# Minibinder substitutions at a YdhG-like protein surface

Target, a YdhG-like domain-containing protein from Microbacterium: MTPDAVAVYLDGVPEPTRTALSELCRIIAGSDRRVRGEIKWNAPSFTIDDHFATTGLVKDGDIRLVLHTGARRRGEKRTLVIDDPDGLLEWKDADRAVAVFRSAEDVRAHEEALRAILSEWIAQTQRLTS

Starting binder, 83 residues: SARNLSPAQRRAYRAEARRLLARKSLSDAQVRRLIELMIPLLDDEKRADLEFAGRVASPQDVYKALKSPKMRSFHEQVFFGND

This is the structural model for those sequences.
Amino acid sequence: MTPDAVAVYLDGVPEPTRTALSELCRIIAGSDRRVRGEIKWNAPSFTIDDHFATTGLVKDGDIRLVLHTGARRRGEKRTLVIDDPDGLLEWKDADRAVAVFRSAEDVRAHEEALRAILSEWIAQTQRLTS
Amino acid sequence: SARNLSPAQRRAYRAEARRLLARKSLSDAQVRRLIELMIPLLDDEKRADLEFAGRVASPQDVYKALKSPKMRSFHEQVFFGND
């Protein structure tokens, strides 16, 4: 039996950052029942058809979420259009955006908005069938 | 650009990358430099993988991954092999 790699990773993160990152990972993993988590490049990374979300630590205990379109080559780069009423996302490219959270409380305060963003991101980046 | 390094430039890149990897800790800027040095020394597949890592993972996460035993093949290409 192989333990959940994200859970094992989180056990190694010191508090209070562990709780914040755990809340973020929980929200991402719960955004769609098809989501699987693993560790890529020493960071929790989430996938359905391809990877779309990577989490990590920033200095001073802040945590970071990168939304992206994965490592696979694409024929055409898509411009993603994501409703972001709380202003959580800083766009780095047409298909890559970053959110930074300062605490578990910060993550929880934006949970509904974050779930909506993830749903739209998944719908625009992941394909379900043939 | 990166694929046109002279043998002397490749040796210099390897030497600097080796010095950086030997340190216990690096700043974010030093990690980005390490990635820059390694990229032209890797084959196409590993280069693409490391470039992706630089876009989505924090510098400290990339550095920790590069120091792990499971990244031995990256080290072998950088320090002992060809693309």

The site comprised target strand residues Ile39, Lys40, Ala43, Thr54, Arg64, Val66 and Arg96, and loop residues Trp41, Asn42, His68, Gly70 and Ala71. The binder faced it with helices 3 to 5 and a loop.

Nothing was measured in a laboratory: every structure and effect came from computational prediction. Each variant was made from, and compared with, the parent sequence, the best design up to that point. Residues belong to the binder unless assigned to the target.

## Helices 3 and 4 against the target's loops

The first variant was p.Phe52Glu + p.Ala65Gly + p.Met71Leu + p.Asn82Pro. Phe52 had rested on target His68, Gly70 and Ala71, and Ala65 and Met71 on target Trp41; Asn82 had no steady contact. The predicted hold was looser. Glu52 formed a salt bridge with target Lys40 and a hydrogen bond to the target's Ala71 backbone, and Leu71 stayed on target Trp41. However, Gly65 and the unchanged Asp49 lost that ring, which may have outweighed the gains.

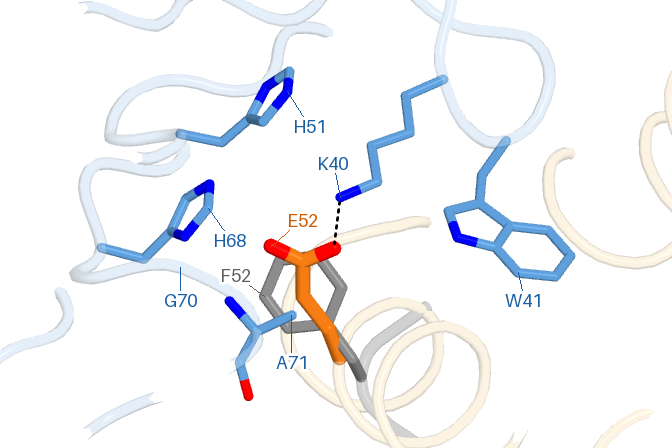
The p.Phe52Glu substitution near target Lys40, His68, Gly70 and Ala71, with the old side chain gray, the new one orange and target residues blue. Here and below, any dashes link polar atoms that lie close in one sampled model; the text follows the consensus of the predictions, so the two can differ.

In p.Arg55Phe + p.Ala57Val + p.Asp61Ile + p.Val62Gly, Arg55 had lain against the like-charged target Arg96, and Ala57 had grazed target Trp41 and Arg64. Asp61 had hydrogen-bonded to target Asn42, and Val62 had contacted target Trp41. The set was predicted to be strongly unfavorable for binding, with no reliable placement. Isoleucine cannot make aspartate's hydrogen bond, and glycine offers no side chain for packing, so either could have contributed.

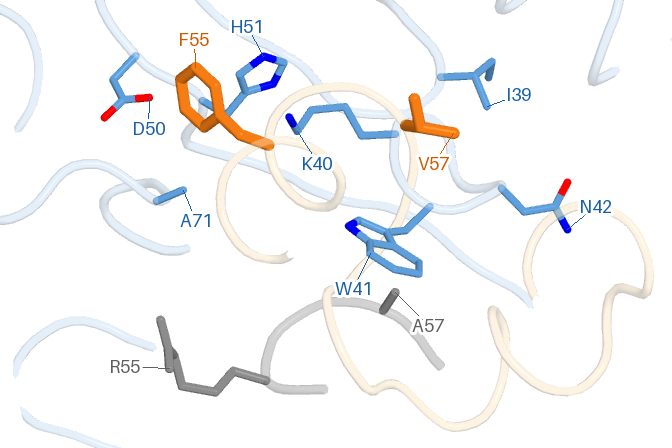
The p.Arg55Phe and p.Ala57Val substitutions laid onto the parent's pose, with target Lys40, Trp41 and Asn42.

The variant p.Leu50Arg + p.Phe52Ile + p.Asp61Glu + p.Lys64Arg changed Leu50 on target Trp41, Phe52 on the target's His68–Ala71 loop, and Asp61 and Lys64 on target Asn42. It was expected to weaken the complex greatly. No dependable geometry emerged, though putting a charge in leucine's place beside the indole ring was a plausible cause.

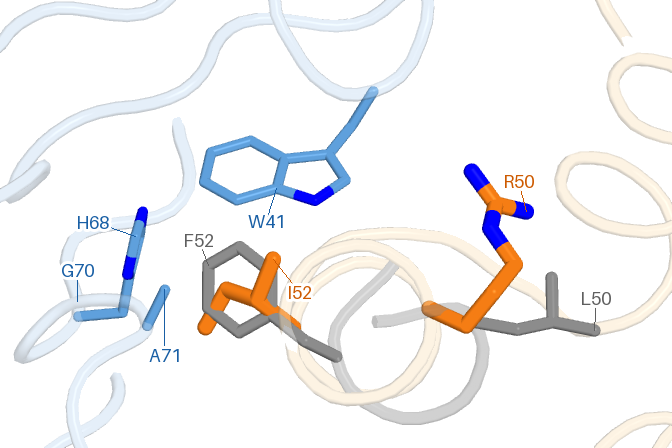
The p.Phe52Ile and p.Leu50Arg substitutions with target Trp41, His68, Gly70 and Ala71.

Next came p.Asp49Glu + p.Leu50Gln + p.Asp61Asn + p.Val62Leu. Asp49 had hydrogen-bonded to target Trp41, Leu50 and Val62 had lain against it, and Asp61 had bonded to target Asn42. Predicted binding decreased sharply, and the binder's position became uncertain. Although mostly conservative, these substitutions together may have disturbed a close fit around the tryptophan.

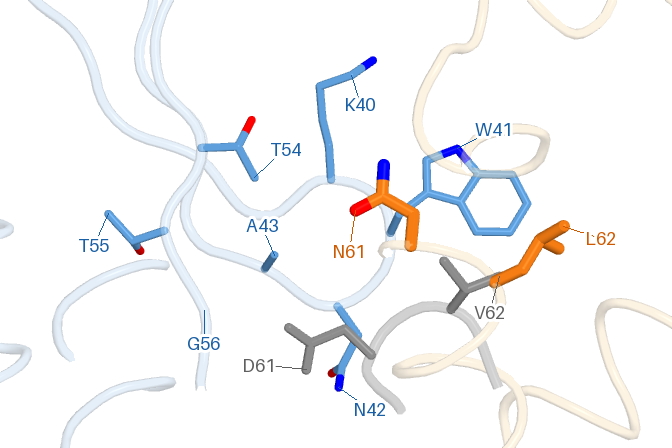
The p.Asp61Asn and p.Val62Leu substitutions laid onto the parent's pose, with target Trp41, Asn42 and Ala43.

## Around target Trp41

The single substitution p.Met71His replaced a loop residue that touched target Trp41. The modelled hold was tighter, and this became the parent sequence. His71 met the same residue, so the contacts alone did not explain the gain; a rigid imidazole may suit the indole better than a flexible methionine.

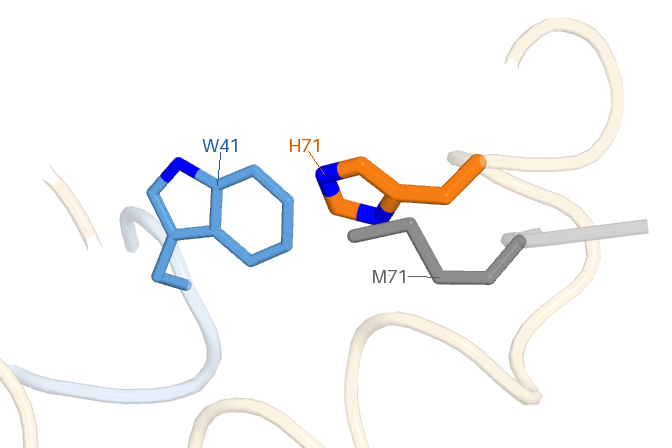
The p.Met71His substitution beside target Trp41.

In p.Ala48Lys + p.Ala53Lys, Ala48 had made no steady contact, whereas Ala53 had sat against target Trp41. The pair was computed to be highly unfavorable for binding and gave no trustworthy pose. Position 53 was the likelier cause, since a long, charged chain would struggle to fit an alanine's space.

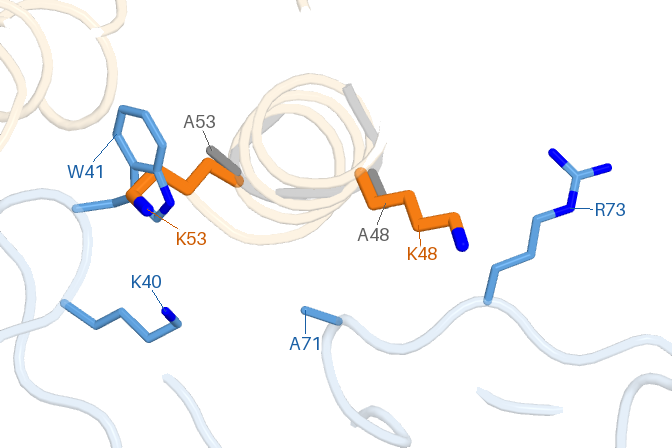
The p.Ala53Lys and p.Ala48Lys substitutions laid onto the parent's pose, with target Lys40, Trp41 and Arg73.

With p.Phe74Leu, helix 5 exchanged a ring that had leaned on target Trp41. This was expected to weaken the complex. Leu74 only brushed the tryptophan, suggesting that phenylalanine's reach and flat face mattered.

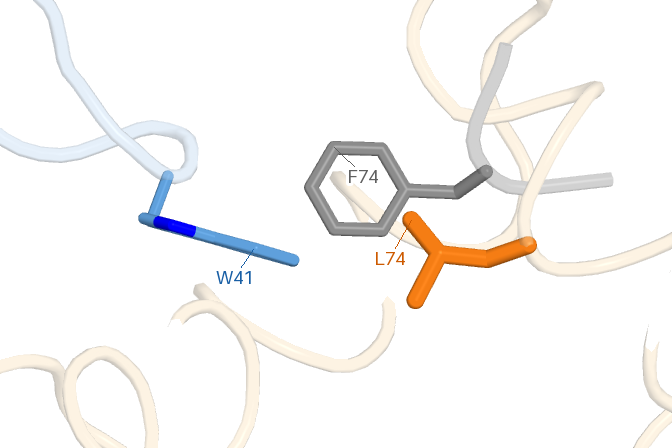
The p.Phe74Leu substitution beside target Trp41.

The variant p.Arg55Asp + p.Ala57Val + p.Lys64His + p.Phe74Trp altered Arg55 beside target Arg96, Ala57 at the fringe of target Trp41 and Arg64, Lys64 on target Asn42, and Phe74 on target Trp41. Predicted binding barely moved, and the parent was kept. Position 55 gained a backbone hydrogen bond to target Arg96, Val57 and Trp74 contacted target Trp41, and His64 stayed on target Asn42. Removing the like-charge pairing brought no net benefit in this combination.

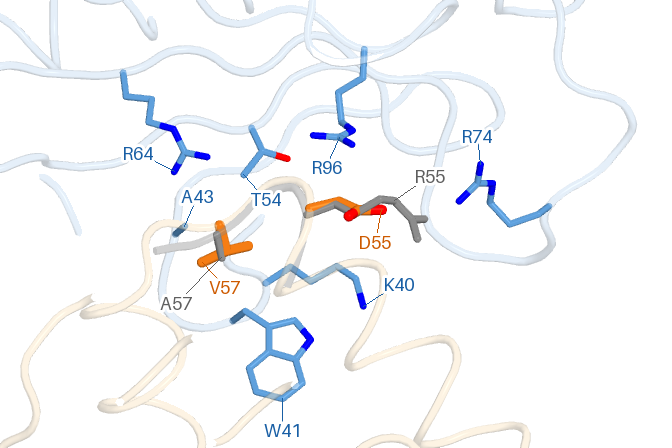
The p.Arg55Asp and p.Ala57Val substitutions with target Trp41, Thr54, Arg64 and Arg96.

## Helix 3 and the scaffold behind it

Of the residues changed in p.Ala17Ile + p.Pro40Ala + p.Phe52Asn + p.Gly54Ala, only Phe52 had steadily touched the target, at its His68–Ala71 loop. The predicted hold tightened, and all four substitutions entered the parent sequence. Asn52 hydrogen-bonded to the target's Gly70 backbone and lay against target Gly70 and Ala71. An amide suits exposed backbone, but the other three, still out of contact, may have helped by stabilizing the helices.

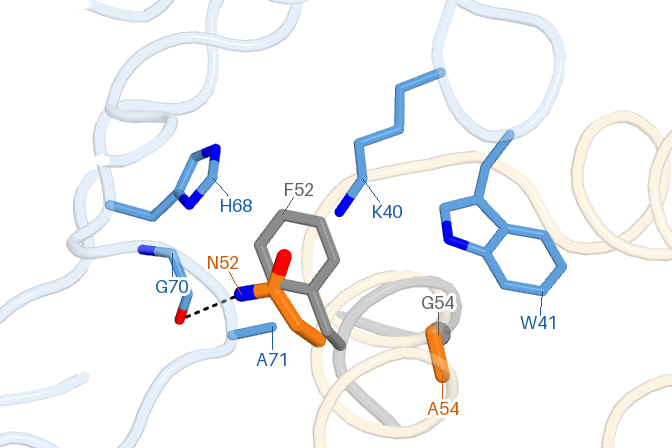
The p.Phe52Asn and p.Gly54Ala substitutions with target His68, Gly70 and Ala71.

The substitution p.Gln30Glu fell in helix 2, with no lasting target contact. It was predicted to be about neutral for binding and was not retained. Glu30 also stayed clear, presumably leaving its charge without a target partner.

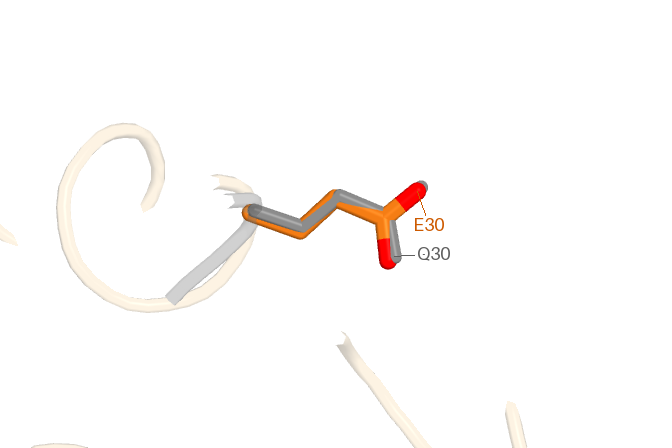
The p.Gln30Glu substitution, with no target residue close enough to draw.

In p.Glu51Ser + p.Val56Ile + p.Ala57Tyr + p.Phe74Met, Glu51 had skimmed target Arg73. Val56 had covered target Thr54, Val66 and His68, with a backbone hydrogen bond to target Arg64. Ala57 had been marginal, and Phe74 had met target Trp41. The complex was expected to weaken.

Tyr57 spread over target Lys40, Trp41, Ala43 and Thr54 and hydrogen-bonded to target Ser45. Met74 kept its contact, and Arg55 gained a backbone bond to target Arg96. Meanwhile Ser51 made no contact, Ile56 lost target Val66, Asp49 left target Trp41, and Asn52 lost its bond to target Gly70. The bulky tyrosine may have displaced helix 3.

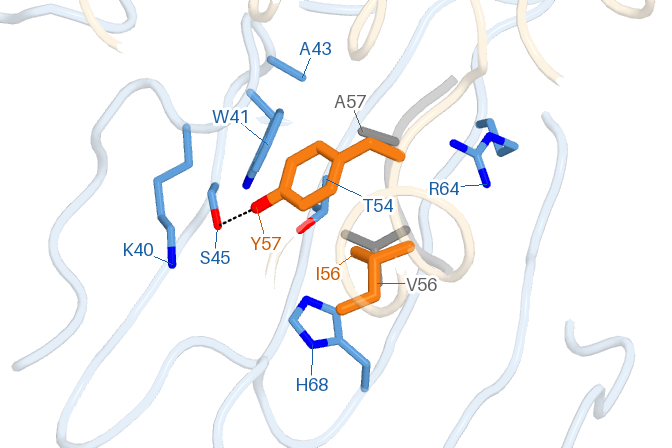
The p.Val56Ile and p.Ala57Tyr substitutions with target Lys40, Trp41, Ser45, Thr54 and His68.

The next variant was p.Arg10Lys + p.Asp49Glu + p.Val62Ile + p.His71Ser. Arg10 had been away from the interface. Asp49, Val62 and His71 had all met target Trp41, with Asp49 by now also salt-bridged to target Lys40. Computed binding was essentially unchanged, and the parent stood. Glu49 kept the salt bridge but traded target Trp41 for target Ala71, Ile62 stayed on the ring, and Lys10 and Ser71 made no steady contact. The larger isoleucine might have offset these losses, but the contacts left the result unexplained.

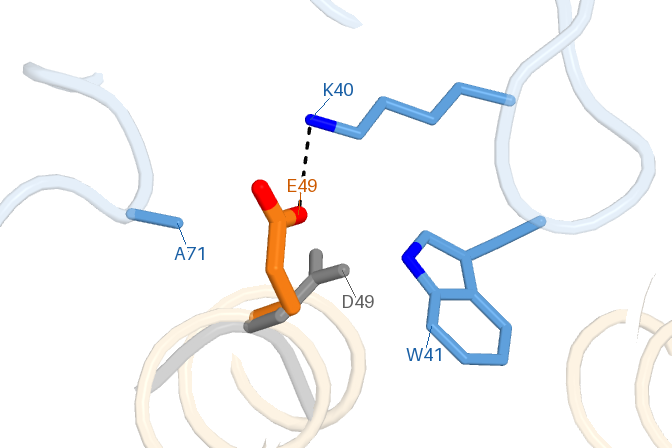
The p.Asp49Glu substitution with target Lys40, Trp41 and Ala71.

In p.Leu50Tyr + p.Ala53Arg + p.Val56Leu + p.Asp61Glu, Leu50 and Ala53 had flanked target Trp41, Val56 had covered target Thr54, Val66 and His68, and Asp61 had bonded to target Asn42. The predicted hold was far looser, without a credible binding arrangement. Every replacement was larger, so crowding was a reasonable inference.

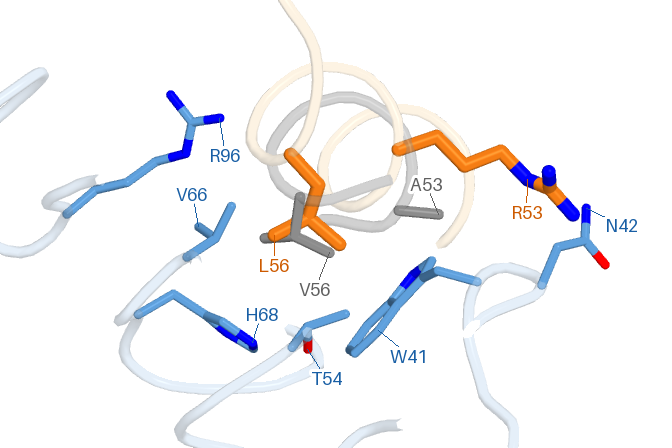
The p.Val56Leu and p.Ala53Arg substitutions with target Trp41, Thr54, Val66 and His68.

Tested alone, p.Arg10Lys changed a helix 1 residue without a target partner. It was computed to be roughly neutral for binding and was left out. Lys10 preserved the charge and likewise stayed off the interface.

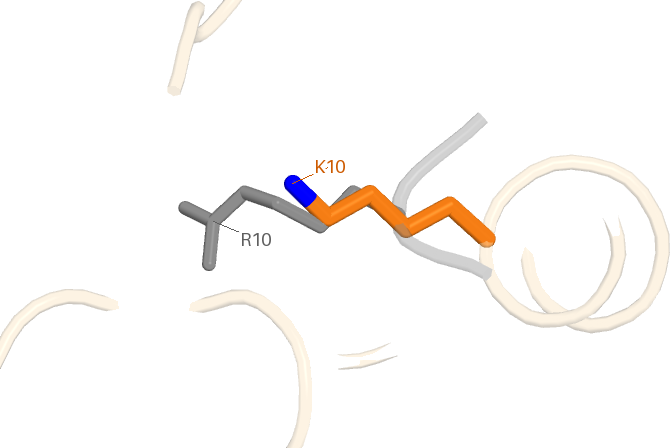
The p.Arg10Lys substitution, with no target residue near enough to show.

## Helix 4 and the start of helix 3

In p.Glu45Asp + p.Lys64Tyr, Glu45 had lacked a steady contact and Lys64 had rested on target Asn42. The pair was expected to strengthen the complex and joined the parent sequence. Tyr64 remained on target Asn42, perhaps giving its amide a broader, flatter surface. Asp45 stayed out of contact, but its contribution was not separated.

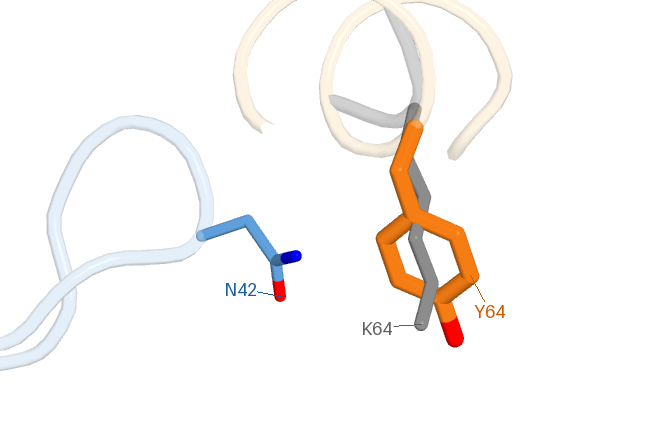
The p.Lys64Tyr substitution beside target Asn42.

The variant p.Asp44Gln + p.Val62Thr changed Asp44, which had no stable target contact, and Val62, which lay against target Trp41. Predicted binding fell steeply, and the binder could not be placed reliably. Threonine resembles valine in shape but adds a hydroxyl, probably costly in a nonpolar contact. Asp44 might also have stabilized the start of helix 3.

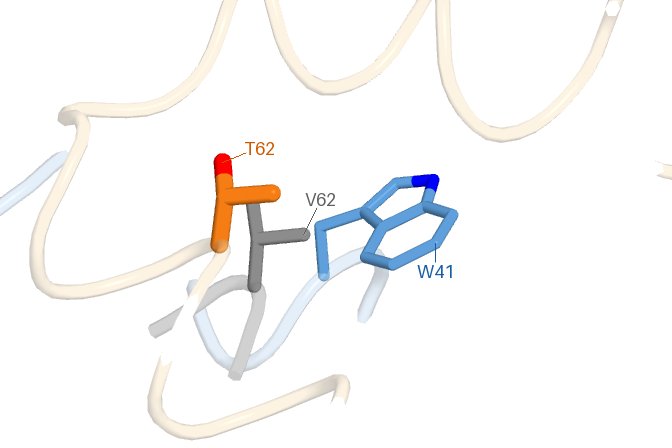
The p.Val62Thr substitution beside target Trp41.

## The assembled interface

The best design carried p.Ala17Ile + p.Pro40Ala + p.Glu45Asp + p.Phe52Asn + p.Gly54Ala + p.Lys64Tyr + p.Met71His. Its interface was confidently modelled, and its predicted binding was far better than the starting binder's.

Final sequence: SARNLSPAQRRAYRAEIRRLLARKSLSDAQVRRLIELMIALLDDDKRADLENAARVASPQDVYYALKSPKHRSFHEQVFFGND

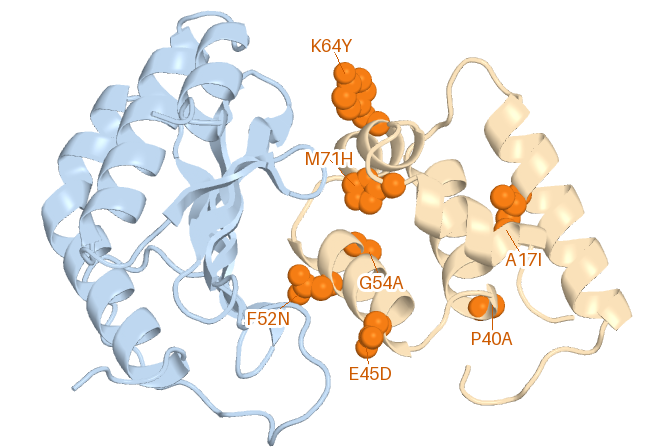
The whole final complex, with the target pale blue, the binder pale orange and side chains differing from the start as orange spheres.

The predictions favored enclosing target Trp41 with nonpolar Leu50, Ala53, Val62, Ala65 and Leu66, plus the rings of His71 and Phe74. Position 62 appeared to need valine or isoleucine, and position 74 an aromatic residue. His71 was beneficial, although one combination tolerated serine there.

Around that core, they favored Asp49 bridging target Lys40 and Trp41, Asn52 against the target's Gly70 backbone, Val56 on the target's strands, and Asp61 with Tyr64 at target Asn42. They argued against long, charged residues at position 53, leucine at 74, glycine or threonine at 62, and replacing Leu50 or Asp61. Except at position 74, those warnings came from combined substitutions. New contacts were not favored when they came with the loss of established ones around target Trp41 and Gly70.